The target is the MxaH protein from Hyphomicrobiales.

Target sequence: MNTSPSSLARLALSAALALALAGCPGESEPEKRERVTAPESDAIARKTWLQPTDSTDPDVWLASRDAGADVPANAPAAKDWHGVLDEADDRFGETSRMIANRAVQLETMLGEIGIRETAREIIADFSTLAGKGSRAGFSDLCQHYYNLRTQGLDRTAALAALADEPALKSGKPTP

Starting minibinder: MSEEAKEIAESIREEIERAYAAKLRNRGNPNAVFVRWAFEDAKETLDYYYKKGKIDYDTYRKLLRYLLEKRA

Computed backbone of the complex, before any changes:
Amino acid sequence: MNTSPSSLARLALSAALALALAGCPGESEPEKRERVTAPESDAIARKTWLQPTDSTDPDVWLASRDAGADVPANAPAAKDWHGVLDEADDRFGETSRMIANRAVQLETMLGEIGIRETAREIIADFSTLAGKGSRAGFSDLCQHYYNLRTQGLDRTAALAALADEPALKSGKPTP
Amino acid sequence: MSEEAKEIAESIREEIERAYAAKLRNRGNPNAVFVRWAFEDAKETLDYYYKKGKIDYDTYRKLLRYLLEKRA
Repeated sequence: MNTSPSSLARLALSAALALALAGCPGESEPEKRERVTAPESDAIARKTWLQPTDSTDPDVWLASRDAGADVPANAPAAKDWHGVLDEADDRFGETSRMIANRAVQLETMLGEIGIRETAREIIADFSTLAGKGSRAGFSDLCQHYYNLRTQGLDRTAALAALADEPALKSGKPTP
Repeated sequence: MSEEAKEIAESIREEIERAYAAKLRNRGNPNAVFVRWAFEDAKETLDYYYKKGKIDYDTYRKLLRYLLEKRA
């Protein structure tokens, strides 16, 4: 699989730019500031999207976002997220990666219009709307929820409006 | 085609159909970014499995045509 040349090109570009910047004396005194606790990695926490080729597990990504630093796969927070994503995966047709991406994107878009609602709250709320096995569309719910919130409905009213949609009923509508 | 390839193709077709359903519900909304992203995800998934050799070129081409028709 000579797969994503664009991913490799991005990495190469970043590394080259970092090396070029390292040529400057911008880090002229690595310990000029008082001793800094060894920096925690935040490369996972800073991701805004999981590419299909990204090997990062969505539960680890979401837990790392919550912590503001990378968490290990066996962390309690990652295990908790695994349960949240498992519950959602029983109900929606999308994969856990796609669900995680959409929830983070919706969280961001809601924030841009002044609404604070986390990806965890979004996934949990939407999971209450879709029946197990319904294979409902998570992206569709994201779009509808966003539309309703931009129209001025609060969270409770928006979720109630979504709950009336027949496509969300368990087993009744065949997709 | 193998059973695995049939399952992958069916999964991708289902993904396209979910995106299309979302498109129809949001017809006339120029800011329906989640619909656009759903189609982009389907395309990336299709390309991924073709590059991995999990579906053949005829399957790839038929699914791509289907995706483009639904997105149009």

All structures and binding effects here are computed, and would need experiments to confirm them.

## Variant 1: F34→Y + A38→F

The modeled complex suggests that F34→Y + A38→F greatly loosens binding compared with the starting design. Binder F34, on helix 2, nestles among target residues including L106, M109 and C142, while A38 grazes target R102 and S139. The variant finds no reliable binding position. Burying a hydroxyl or squeezing in another ring could each be responsible.

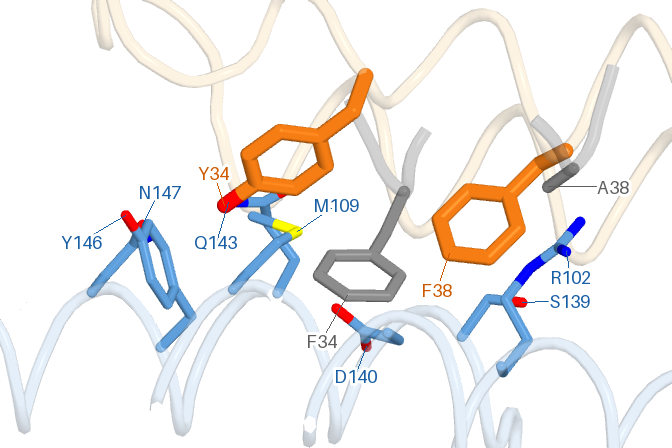
F34→Y + A38→F overlaid on the earlier pose, with old side chains gray, new ones orange and target residues, including R102, M109 and Q143, blue. These views use one predicted model apiece and draw its polar contacts as dashes; the text counts only contacts that most of the models share.

## Variant 2: D41→P

The complex with D41→P is predicted to be far looser. Binder D41 forms a salt bridge with target R102 and rests against M98. Proline removes the charge and probably distorts helix 2, and no convincing docking emerges.

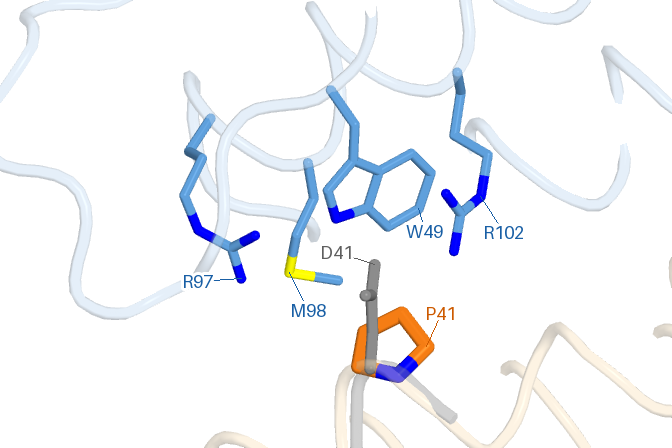
D41→P overlaid on the earlier pose, near target R97, M98 and R102.

## Variant 3: V33→I

Introduced into this binder, V33→I is predicted to be roughly neutral. Both residues, at the start of helix 2, touch target M109 and make a backbone hydrogen bond to Q143. The extra carbon seems to add little, and the starting design remains the current lead.

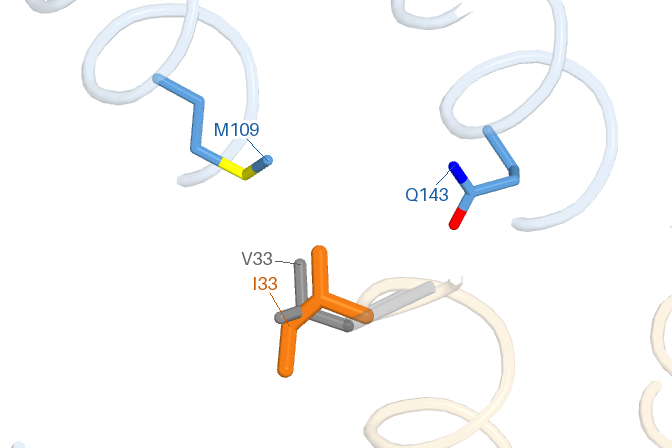
V33→I beside target M109 and Q143.

## Variant 4: A42→I

For A42→I, predicted affinity improves, making this the current lead. The helix 2 alanine has no lasting target contact, whereas isoleucine just reaches target M98. Binder D41 gains a salt bridge to target R97, and binder E15 and F34 meet target E94 and Y146, respectively, although some contacts with target R102 disappear. The benefit may come from this wider resettling.

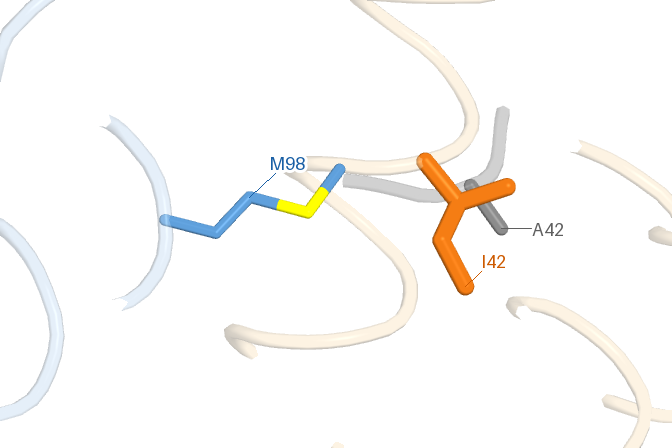
A42→I beside target M98.

## Variant 5: R18→E

R18→E is expected to weaken binding severely. Binder R18, on helix 1, lies against target G93 and G137 and hydrogen-bonds to the backbone of R135. Its proximity to that positive arginine makes a charge reversal look attractive, but glutamate is shorter and cannot donate the hydrogen bond. That may be why no dependable complex appears.

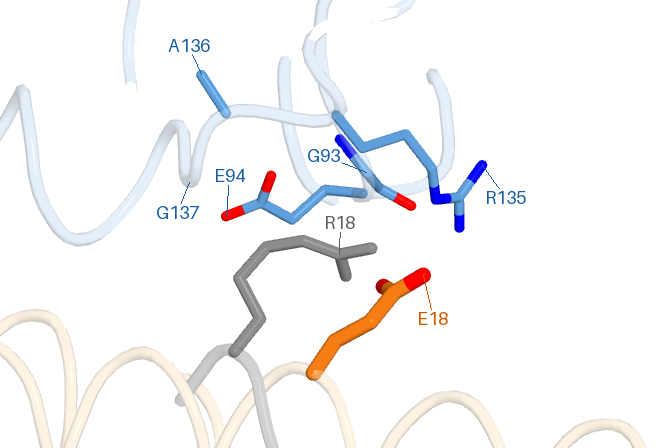
R18→E near target G93, R135 and G137.

## Variant 6: N31→K

Modeling suggests that N31→K loosens binding relative to the current lead. This binder loop position only brushes target Q143 with either side chain, and binder N29 even gains a hydrogen bond to target N147. The contacts do not explain the decline.

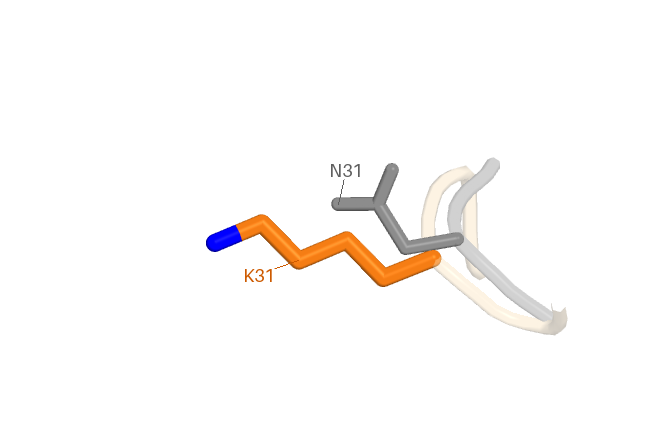
N31→K, with no target residue close enough to draw.

## Variant 7: R25→Y + N31→F

With R25→Y + N31→F, the computed complex is much looser. Binder R25, on helix 1, forms salt bridges with target D140 and E165 and a hydrogen bond with H144. Tyrosine lies against the same region but makes none of these bonds, while F31 in the binder loop only skims target Q143, as asparagine does. Lost charge pairing is a plausible cause, though the two mutations cannot be separated.

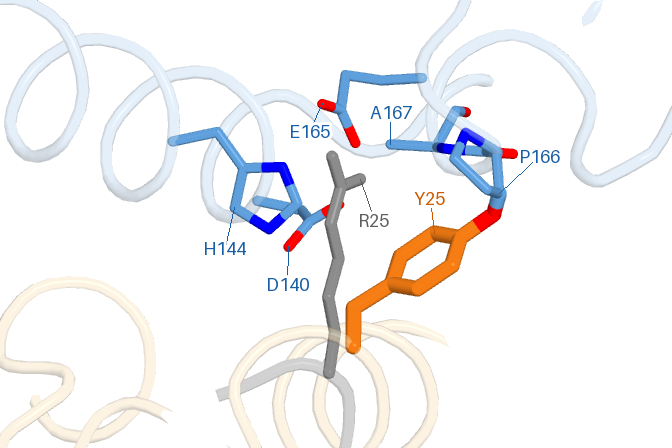
R25→Y near target D140, H144 and E165.

## Variant 8: W37→Q

In this binder, W37→Q is a predicted setback. The helix 2 tryptophan spans target W49, Q105 and M109. Glutamine keeps target W49 and adds packing and a backbone hydrogen bond with R102, but gives up Q105 and M109. A broad ring seems to cover this surface better than a slim polar side chain.

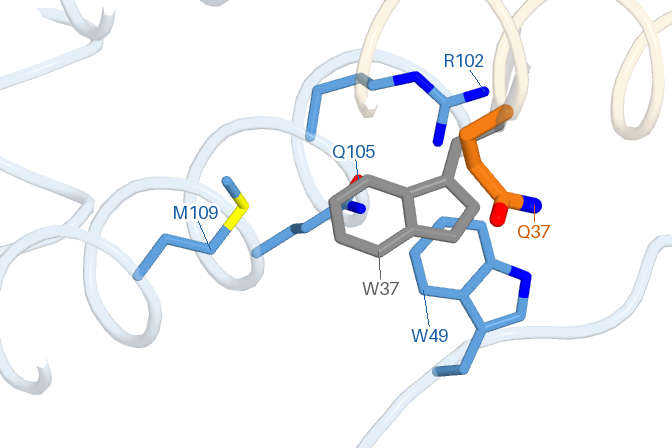
W37→Q among target W49, R102, Q105 and M109.

## Variant 9: R25→G + F34→K + W37→L

The expected effect of R25→G + F34→K + W37→L is to weaken binding drastically. Glycine removes the salt bridges to target D140 and E165, lysine brings a charge to the greasy site at target L106 and M109, and leucine shrinks the surface offered to target W49. No trustworthy binding position remains, and any of the three could contribute.

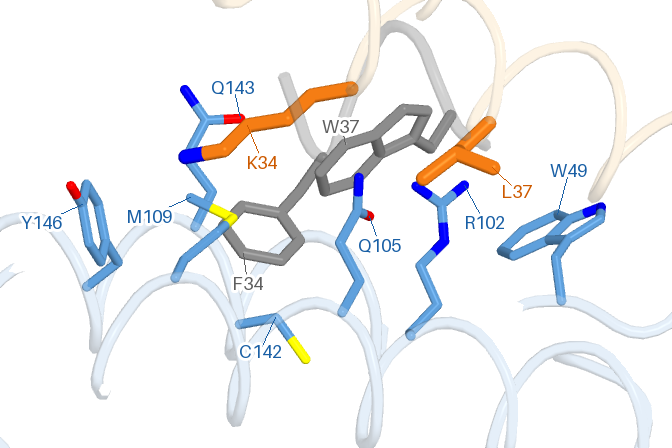
F34→K + W37→L near target W49, M109 and Y146.

## Variant 10: E15→F + A21→K

The model suggests that E15→F + A21→K tightens binding, and both helix 1 mutations join A42→I in the current lead. Binder E15 sits against target E94 and M98, whereas phenylalanine meets T95 and M98. Binder T45 also reaches target M98, while position 21 has no stable contact before or after. Trading an acid near another acid for a ring against methionine could explain the gain, but neither mutation is tested alone.

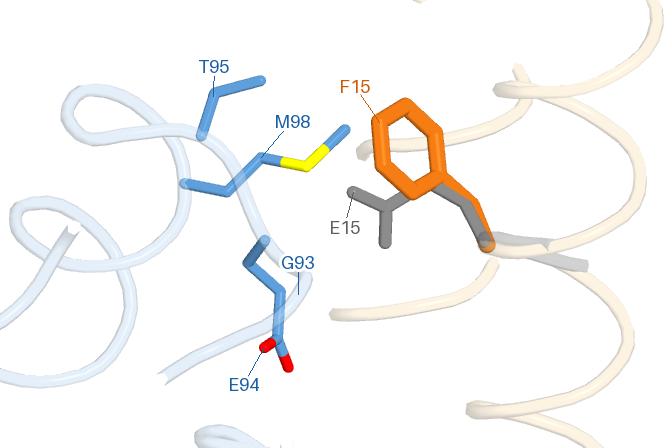
E15→F near target E94, T95 and M98.

## Variant 11: A32→R + R36→I

The complex bearing A32→R + R36→I is predicted to be about as tight as with the current lead, which stays. In the binder loop, A32 rests on target Q143, and arginine only grazes it. Position 36 on helix 2 has no persistent partner either way, so little changes at the interface.

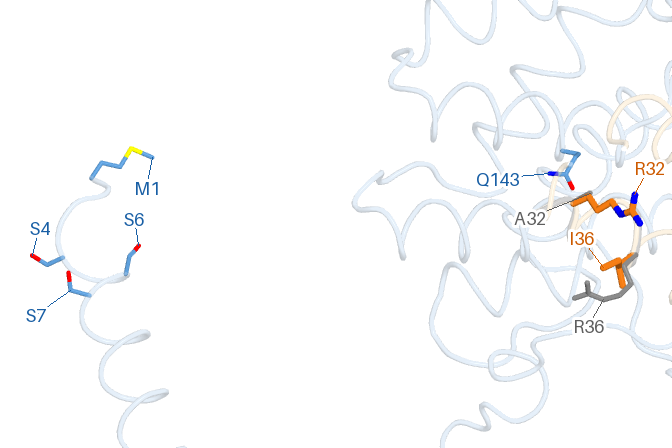
A32→R + R36→I with target M1, S4, S6, S7 and Q143.

## Variant 12: E40→I

On its own, E40→I is a major setback for predicted binding. Neither side chain at this helix 2 position holds a target contact, yet the binder shifts. Its F15, R18 and A32 lose packing against target M98, G93 and Q143, respectively, while its V33 gains target M109. The contacts leave the cause of the shift unclear.

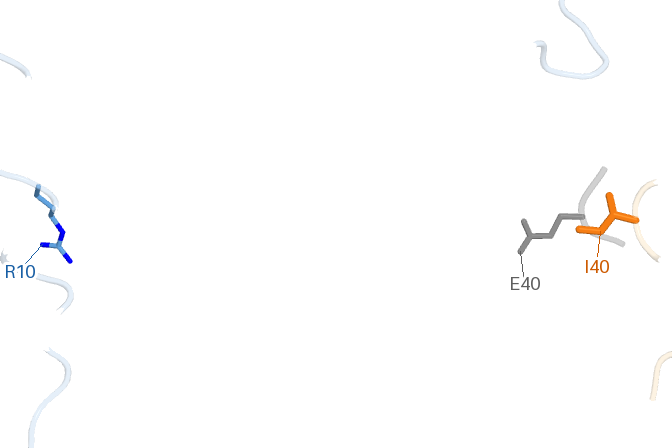
E40→I with target R10.

## Variant 13: N31→K + E40→I + R65→K

Computed affinity for N31→K + E40→I + R65→K falls far below the current lead's. Binder position 31 still just brushes target Q143, and neither 40 nor 65, on helix 3, engages the target. Binder W37 slips off target M109 and binder D41 loses a hydrogen bond to target N101, so the damage may be indirect.

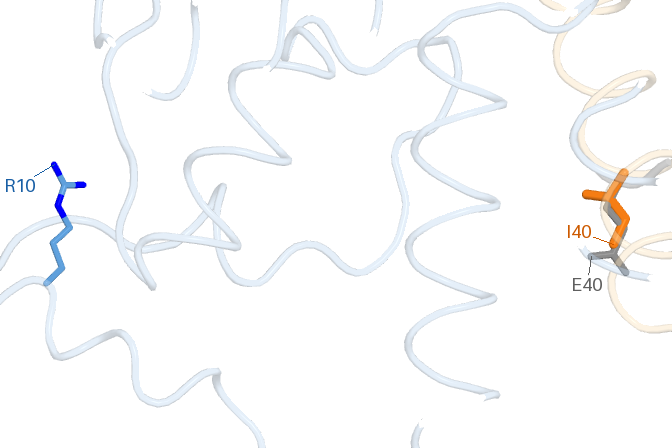
E40→I in this combination, with target R10.

## Variant 14: R25→L + D41→E

R25→L + D41→E is expected to weaken binding greatly. Leucine forfeits arginine's bonds to target H144 and E165. Glutamate preserves aspartate's bonds to target R97, N101 and R102, but loses its packing against W49, M98 and R102, and the binder moves. Either lost charge at 25 or extra length at 41 could be at fault.

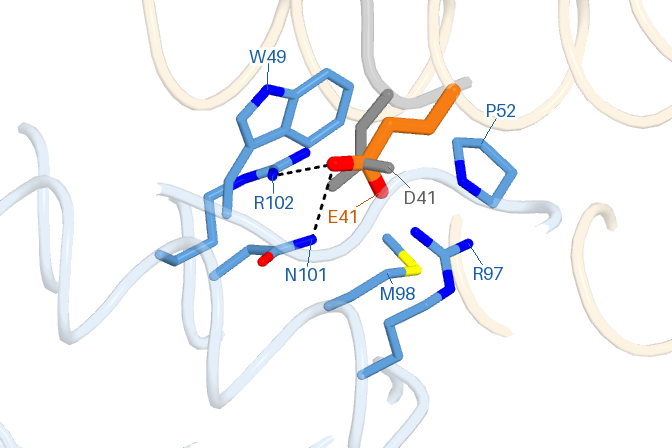
D41→E among target W49, R97, M98, N101 and R102.

## Variant 15: N31→K + E40→I + K43→E

The modeled complex suggests that N31→K + E40→I + K43→E tightens binding, and all three enter the current lead. Binder I40 now leans on target W49, a hydrophobic contact that glutamate lacks. Binder position 31 still skims target Q143, and 43 on helix 2 has no steady partner before or after. Since N31→K and E40→I fare poorly in earlier variants, K43→E may alter how they are accommodated, but no variant isolates its effect.

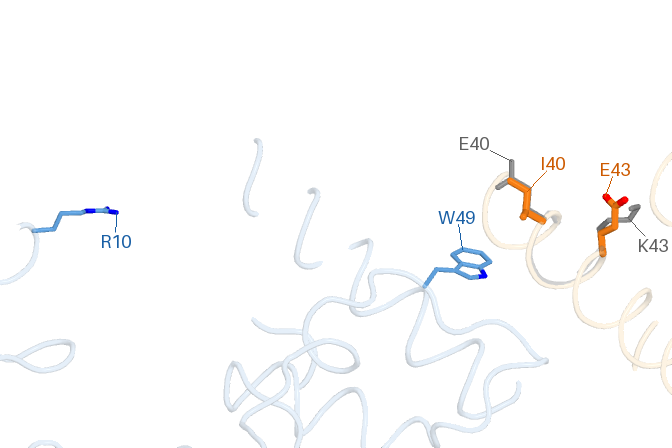
E40→I + K43→E with target R10 and W49.

## What MxaH wants from a binder

Variant 15 is the best overall, with far better predicted binding than the start. It carries E15→F + A21→K + N31→K + E40→I + A42→I + K43→E.

Final sequence: MSEEAKEIAESIREFIERAYKAKLRNRGNPKAVFVRWAFIDIEETLDYYYKKGKIDYDTYRKLLRYLLEKRA

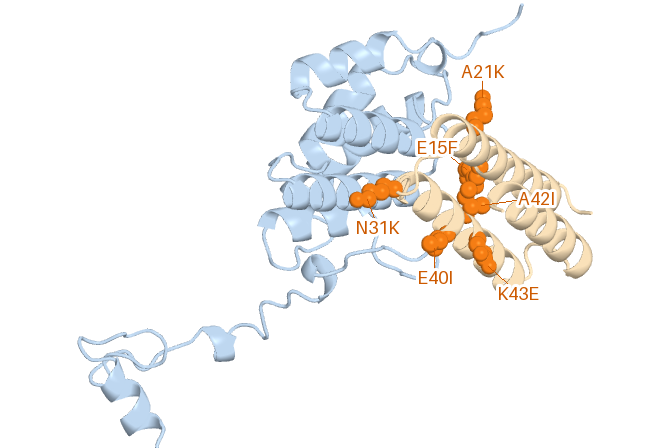
The final complex, with the target pale blue, the binder pale orange and side chains that differ from the start as orange spheres.

On binder helix 2, the predictions favor phenylalanine at 34 against target L106, M109 and Y146, and tryptophan at 37 across target W49 and Q105. They also favor a short acid at 41, paired with target R97 and R102. On helix 1, they favor arginine at 18 for the target backbone at R135, and at 25 for target D140 and E165. The evidence for 25 and 34 comes only from combined mutations.

The predicted gains keep these anchors and add hydrophobic side chains around them: binder F15 and I42 near target M98 and, only in a suitable combination, binder I40 against target W49. The models argue against proline at 41, a charge reversal at 18, losing the positive charge at 25, and more polar replacements for the rings at 34 and 37.